Antibody Fv variants against the S1-like domain of chloroplast IF-1

The binder covers a surface of strands, connecting loops and a short helical stretch on the S1-like domain of chloroplastic translation initiation factor IF-1 from Mesembryanthemum crystallinum. Exposed aromatic and aliphatic side chains lie there alongside an asparagine and several arginines. All structures and binding outcomes described here are computed predictions, and none comes from an experiment.

The target sequence is: GGSPSVQEQKWIHEGVITESLPNGMFWVKLDNCEDLVLGYISGRIRRSFIRVLPGDRVKIEVSRYDSTRGRITYRLR

The starting antibody Fv is: VH: QVQLVQSGAEVKKPGASVKVSCKASGYTYAVQLDNWVRQAPGQGLEWMGDIVPDFDSIQYDKKFQGRVTMTRDTSISTAYMELSRLRSDDTAVYYCARYLVDRGTRSVDAVWGQGTTVTVSS VL: DIQMTQSPSFLSASVGDRVTITCRASQGIYKGLAWYQQKPEKAPKRLIYAASTLDSGVPSRFSGSGSGTEFTLTISSLQPEDFATYYCQQETYSPATFGQGTKLEIK

Here is the predicted structure of the unmutated complex.
């Protein structure tokens, strides 16, 4: 799809994977706060065979209606 | 406490399809992940696929690709697995398993249905 | 696909024994490993996920360890109700493959 709107970009954050969970889930610590967010691997990451592991830096699209969960969209390192 | 109740046993002929349902009851957490696993008589567990909620991310084992469809109806807390073009070696018990993430404790609970026996014979 | 190989395939032990079951992955899976117990004609029950995290309600005599390619499930003092087949499953990569199982028989 296209680029997110300016409002939706406020919910795109960077963080570090801290713990792997079942089914492509992860706990993610966001860079600019103490909160852990429950992250899901995007379908694109799963199809691209990119490894996502604790310690990796990621971009995560956090829900504006539930800031405790989000979709991991890119591995940054 | 969440319970998963699966649809009843099915007897099918080769070439037919089967659709197994899996309904959740009880209190549910905000995030639920659905898995389907089968077990042929006297054999081990075989992962078939999963659905990651909220993002339409579905993965199937390649041996079922093209024959399996996994869906959800969140309005009735029910997951479905449909397997088409059945063969005798699809005879198995089919289980749904749902992982429930508890944000407060950071734990991931696992709940399994009782299983649905599907027998494929001519 | 990642192959998961359990050993031993069959194990016989006495009540009170310390039992260890191992699981080897064909590739590194970090800590994305779960252990399941299955009794005859019952659904599997998860005991451990993330290699070492004990599920709620699972007795403390069960423990898991390992990372990478080698993992163990340990029962510190075997009880009569632990008679079952045990499976490992890797969950790091798709497909989320199971090991072939270890049947534990109580003498």

Binder residues carry the prefix HC (heavy chain) or LC (light chain), and numbered residues without a prefix belong to the target. Numbering runs sequentially along each chain and follows no antibody convention. Each variant is made from, and compared with, the best design so far, called the template.

HC Gly104Arg would probably leave binding untouched. Neither glycine nor arginine makes a lasting contact with the target from this CDR-H3 position, so the added charge appears to have no partner. The starting design remains the template.

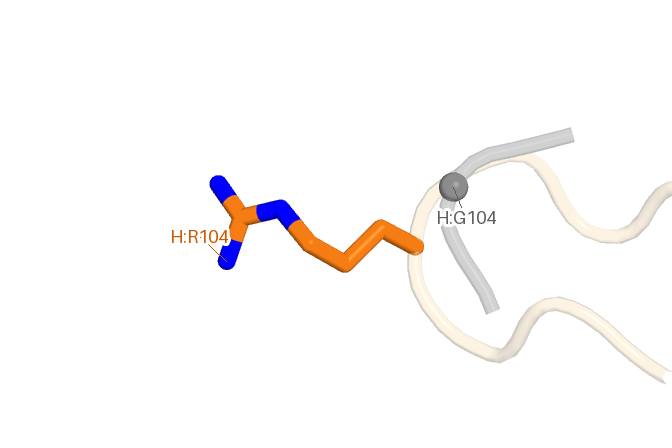
HC Gly104Arg, with the old residue in gray and the new side chain in orange; target residues, blue in the close-ups, are too distant to appear here. Each close-up shows one of several predicted models, with close polar atoms joined by dashes; only those that persist from model to model count as bonds in the text.

For HC Val52Asp, predicted affinity is compromised. The CDR-H2 valine only grazes target Asn23, whereas aspartate lies against Tyr40 and forms a salt bridge with Arg69. The binder shifts, however, and HC Val31, HC Leu33 and HC Asp50 lose their packing against Leu38, Met25 and Asn23, respectively. These losses may outweigh the new charge pair, and valine is retained.

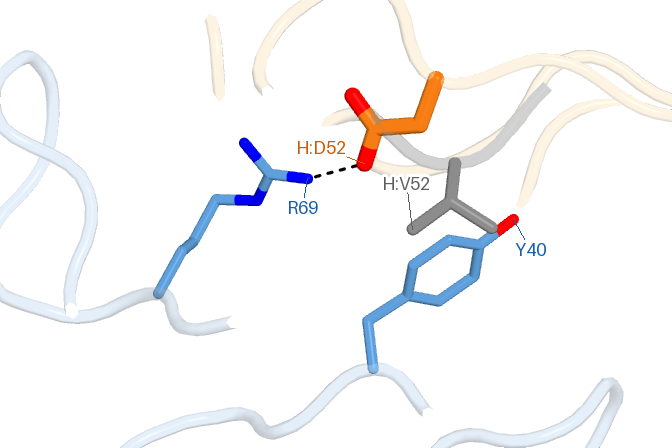
HC Val52Asp near target Tyr40 and Arg69, with the old binder superimposed on the new pose.

The modelled consequence of HC Arg106Ala is a loss in complex formation. This CDR-H3 arginine rests on both Trp27 and Leu36 of the target. Alanine still touches Trp27 and adds a backbone hydrogen bond to it, but no longer reaches Leu36, which suggests that side-chain length matters. The mutation is dropped.

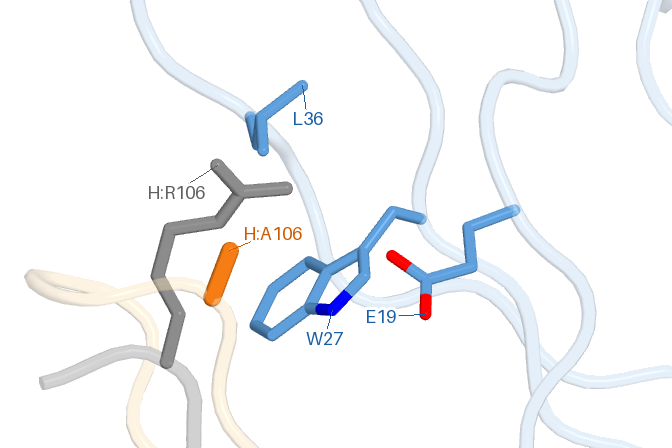
HC Arg106Ala with target Glu19, Trp27 and Leu36.

Placing HC Arg106Val on the template is also predicted to loosen its grip. Valine, like alanine, contacts Trp27 and misses Leu36. A short, branched hydrophobic group apparently cannot stand in for the long aliphatic stem of arginine, which stays.

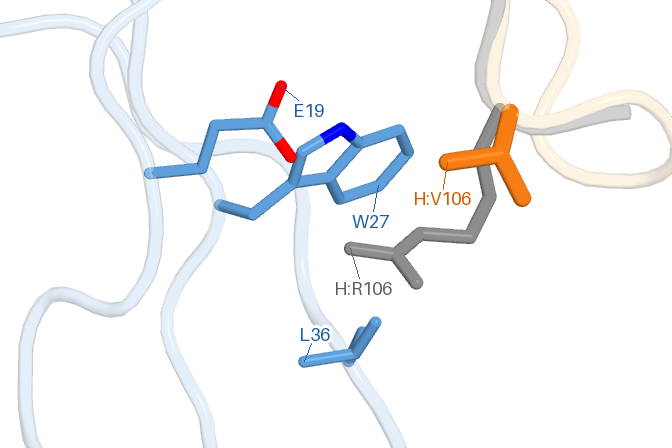
HC Arg106Val with target Glu19, Trp27 and Leu36.

HC Pro53Ile likely brings no change in binding. Neither residue holds a steady contact with the target from this CDR-H2 position. Other contacts rearrange, with HC Leu33 trading Asn23 for Tyr40, but there is no net benefit and proline is kept.

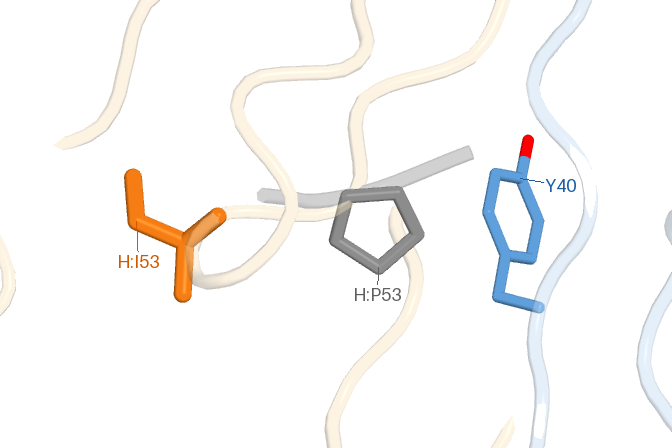
HC Pro53Ile with target Tyr40.

Under HC Arg103Pro, predicted binding is unaffected. The CDR-H3 arginine forms a salt bridge with target Asp66 and both touches and hydrogen-bonds to Thr68, but also sits near the positive charge of Arg69. Proline simply rests against Trp27 and Thr68. Relief of repulsion and new packing may offset the lost polar contacts. The template is unchanged.

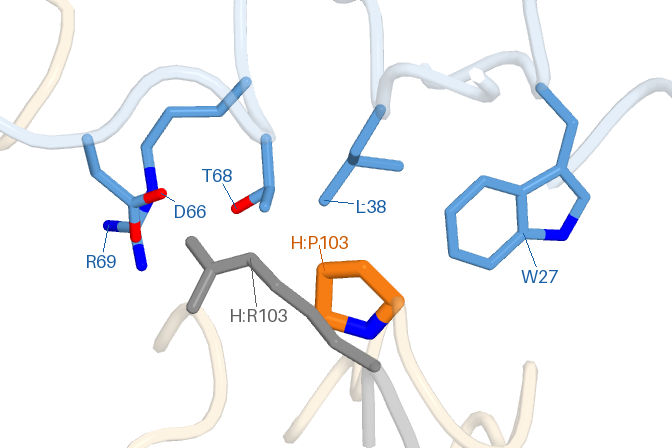
HC Arg103Pro among target Trp27, Leu38, Asp66, Thr68 and Arg69.

HC Asp50Phe would probably compromise binding. The CDR-H2 aspartate links two parts of the target, hydrogen-bonding to loop residue Asn23 and pairing with helical Arg46. Phenylalanine touches both but can make neither polar interaction, and the hydrogen bond from HC Asn35 to Asn23 disappears as well. Bulk seems a poor substitute for this polar network, so aspartate stays.

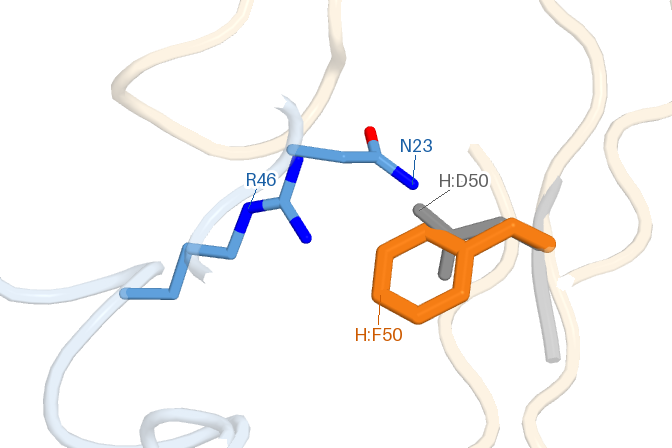
HC Asp50Phe near target Asn23 and Arg46, with the old binder superimposed on the new pose.

For HC Gln59Ser, computed affinity is essentially unaltered. Glutamine in CDR-H2 leans on target Arg46, while the shorter serine only brushes Arg46 and Arg47. The glutamine contact thus appears to contribute little in this template. The mutation is not carried forward.

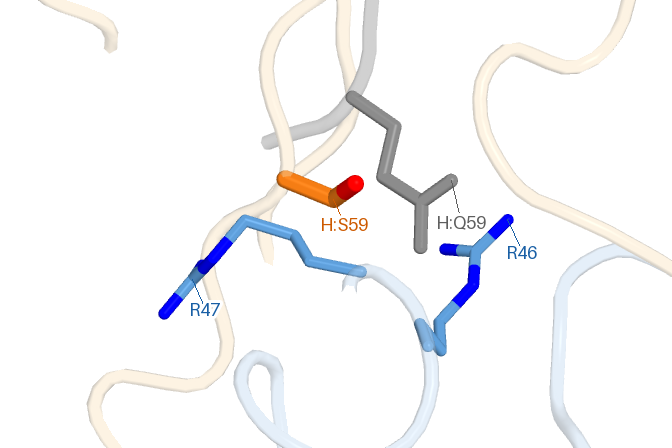
HC Gln59Ser with target Arg46 and Arg47.

LC Tyr49Leu makes no appreciable difference to modelled complex formation. The framework tyrosine has no consistent target contact in this template, and leucine gains one with Pro22. That small nonpolar contact comes with a reshuffling of polar contacts around HC Arg103, and the changes may cancel. Tyrosine is kept.

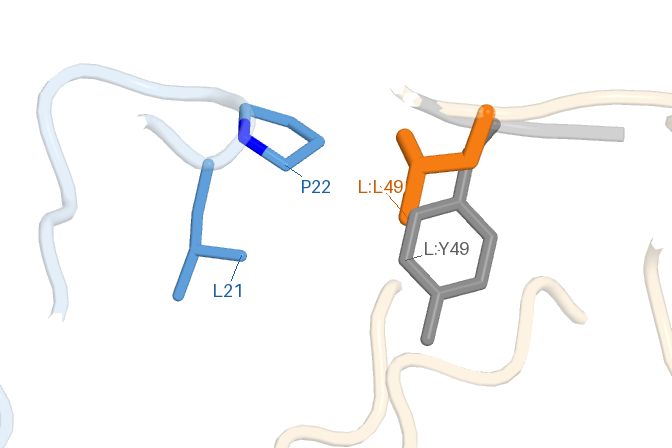
LC Tyr49Leu with target Leu21 and Pro22.

Grafting LC Ser94Ile onto the template slightly improves its predicted grip. Serine in CDR-L3 does not engage the target steadily, whereas isoleucine lies against Arg46 and Arg47 on the helix. Arginine has a nonpolar stem beneath its charged tip, which plausibly gives the larger hydrophobic side chain a surface to cover. This variant becomes the template.

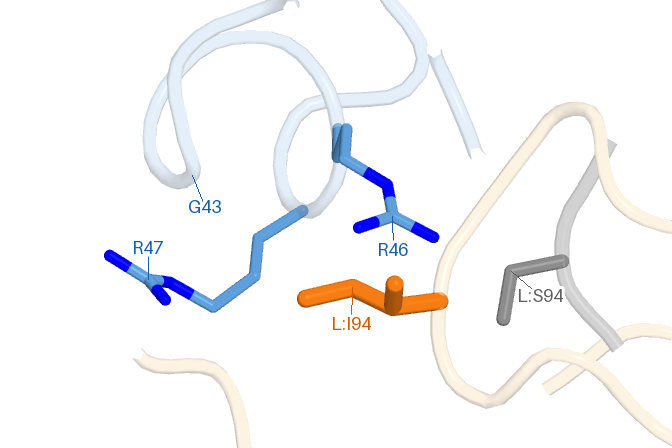
LC Ser94Ile with target Gly43, Arg46 and Arg47.

HC Val108Ala likely leaves binding as it is. The CDR-H3 valine covers target Leu21 and Pro22, and alanine keeps only Pro22. HC Arg106 also loses Leu36, while HC Val31 gains contacts with Tyr40 and Arg69 that may compensate. Valine remains in the template.

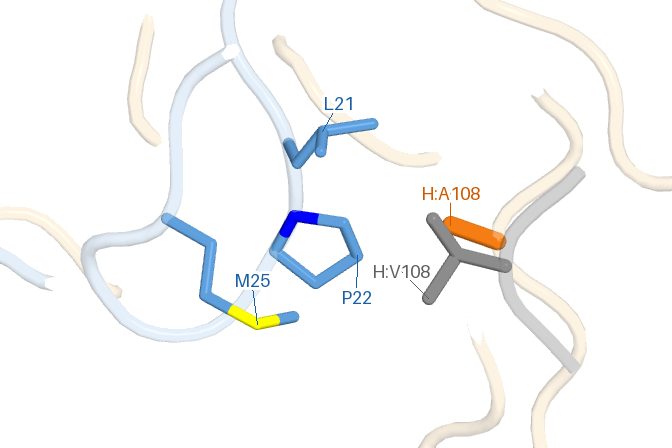
HC Val108Ala with target Leu21, Pro22 and Met25.

Under LC Ile94Gly, predicted binding is worse. Removing the side chain gives up the packing against Arg46 and Arg47 and leaves only a marginal touch on Arg46. The hydrogen bond from HC Gln59 to Arg47 is also lost. A weaker hold on the target helix is the likely cause, and isoleucine is retained.

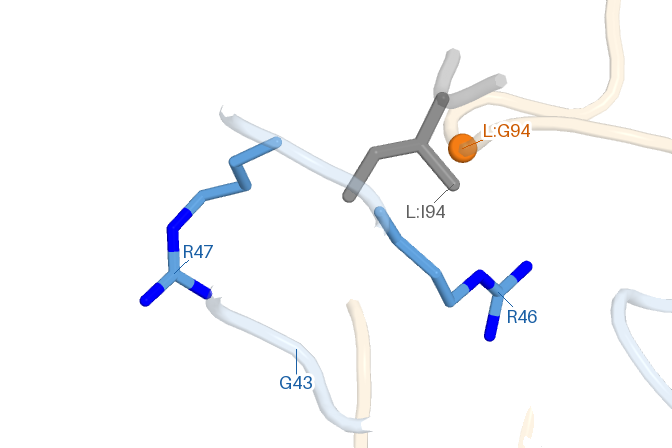
LC Ile94Gly with target Gly43, Arg46 and Arg47.

LC Glu91Asn would probably improve binding. Both residues contact target Pro22 from CDR-L3, but with asparagine the binder backbone also hydrogen-bonds to the backbone of Asn23. Elsewhere, HC Arg106 gains a backbone hydrogen bond to Trp27. The shorter, neutral side chain may let CDR-L3 settle closer to the target loop. The new template carries LC Glu91Asn + LC Ser94Ile.

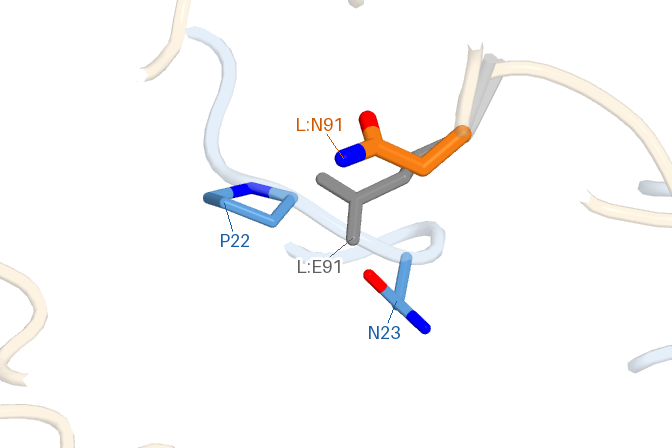
LC Glu91Asn with target Pro22 and Asn23.

For HC Arg103Pro on this template, expected affinity is again unaltered. Arginine now lies against Trp27 and Thr68 and hydrogen-bonds to the backbones of Leu36 and Thr68. Proline preserves the packing without those bonds, suggesting that they add little overall. The mutation is not adopted.

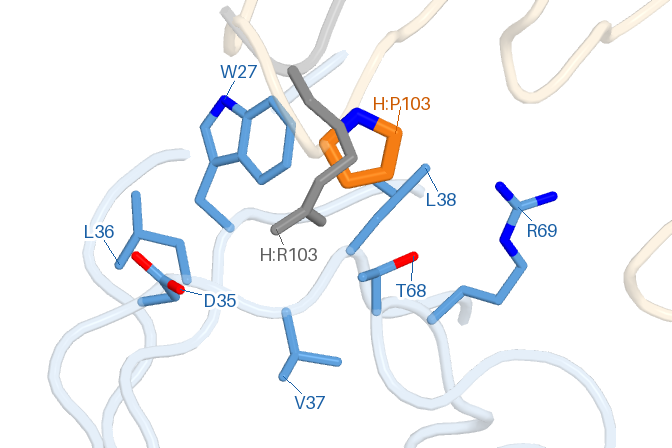
HC Arg103Pro among target Trp27, Leu36, Leu38, Thr68 and Arg69.

Repeating LC Ile94Gly, now alongside LC Asn91, makes little difference to modelled complex formation. The packing against Arg46 and Arg47 is lost as before, but this time glycine forms a main-chain hydrogen bond with the Arg46 backbone. That bond may make up for the missing side chain, so the cost of a mutation can depend on its neighbours. Isoleucine stays.

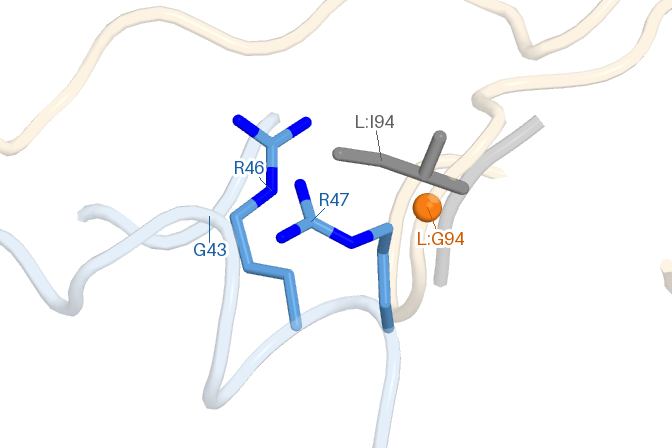
LC Ile94Gly in the LC Asn91 template, with target Gly43, Arg46 and Arg47.

Placing HC Arg106Met on the template leaves its predicted grip unchanged. The backbone hydrogen bond to Trp27 is lost, but methionine spans both Trp27 and Leu36, as arginine does and as alanine and valine do not. Taken together, these variants suggest that reach matters more here than positive charge. Arginine is kept.

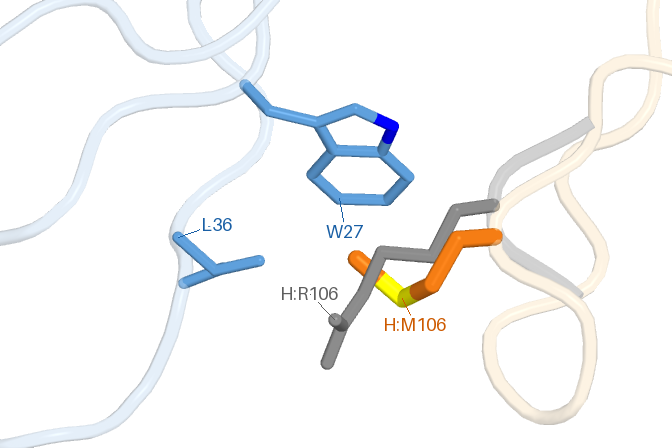
HC Arg106Met with target Trp27 and Leu36.

HC Val52Asn likely gives slightly better binding. Valine contacts target Tyr40 in this template, whereas asparagine only skims Met25 and Tyr40, and HC Tyr99 gains a contact with Asn23. The contacts at the mutated position do not explain the gain. Asparagine resembles the earlier aspartate without its charge, although the two are tested on different templates. This variant becomes the template.

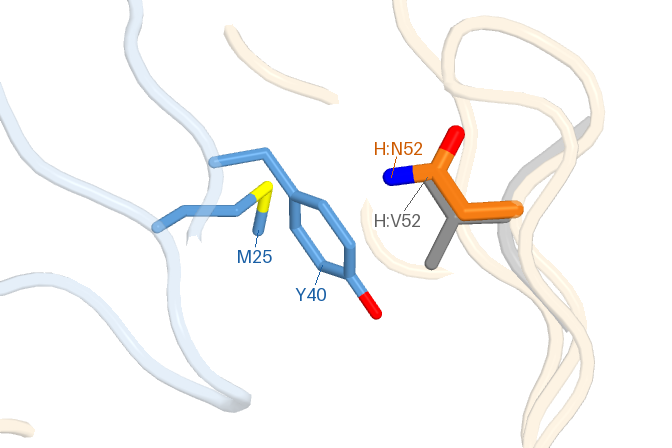
HC Val52Asn with target Met25 and Tyr40.

Under LC Ala96Tyr, computed binding is unaffected. Alanine in CDR-L3 has no stable target contact, while tyrosine reaches Asn23 and Arg46 and hydrogen-bonds to the latter. However, the backbone bond between LC Asn91 and Asn23 is lost, as are the contacts of LC Ile2 and LC Gln27 with Phe49. The large ring appears to trade existing interactions for new ones, and alanine is retained.

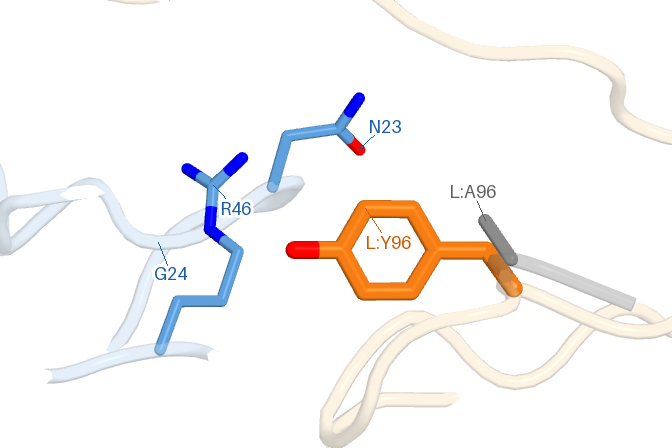
LC Ala96Tyr with target Asn23, Gly24 and Arg46.

The best design overall is HC Val52Asn + LC Glu91Asn + LC Ser94Ile. It is predicted to bind far better than the starting Fv, and its interface is modelled with moderate confidence.

Its sequence is: VH: QVQLVQSGAEVKKPGASVKVSCKASGYTYAVQLDNWVRQAPGQGLEWMGDINPDFDSIQYDKKFQGRVTMTRDTSISTAYMELSRLRSDDTAVYYCARYLVDRGTRSVDAVWGQGTTVTVSS VL: DIQMTQSPSFLSASVGDRVTITCRASQGIYKGLAWYQQKPEKAPKRLIYAASTLDSGVPSRFSGSGSGTEFTLTISSLQPEDFATYYCQQNTYIPATFGQGTKLEIK

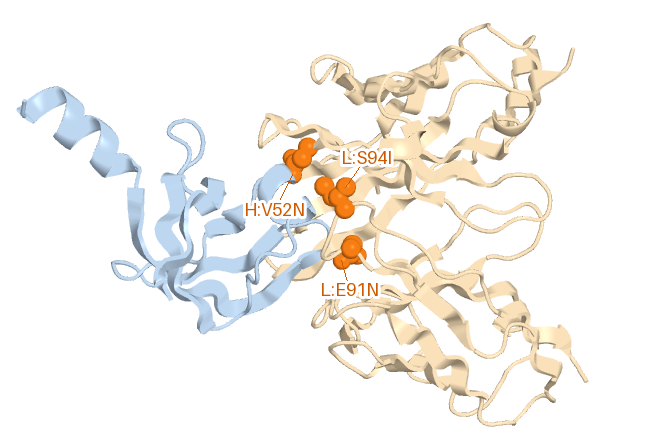
The final complex, with the target in pale blue, the binder in pale orange and the side chains of HC Val52Asn + LC Glu91Asn + LC Ser94Ile as orange spheres.

The predictions favor a binder that surrounds target Asn23 with polar partners. HC Asn35 and HC Asp50 hydrogen-bond to it, with the aspartate also pairing with Arg46, and asparagine is preferred to glutamate at LC 91, where the backbone supplies another bond. Nonpolar contacts flank this network: HC Tyr99 and HC Val108 cover Pro22, HC Val101 lies across Met25, Trp27 and Leu38, and HC Phe55 meets Tyr40. Of these four binder residues only HC Val108 is varied, and it tolerates alanine.

The predictions also favor a long side chain, arginine or methionine, at HC 106 to span Trp27 and Leu36. Isoleucine at LC 94 offers a modest advantage over serine against the helical Arg46 and Arg47, although glycine matches it once LC Asn91 is present. Neutral asparagine is slightly preferred at HC 52. The substitutions tried at HC 53, 59, 103 and 104 and at LC 49 and 96 make little predicted difference. The changes to avoid are a bulky aromatic in place of HC Asp50, short side chains at HC 106 and aspartate at HC 52, where a new salt bridge comes with a shifted pose and lost packing.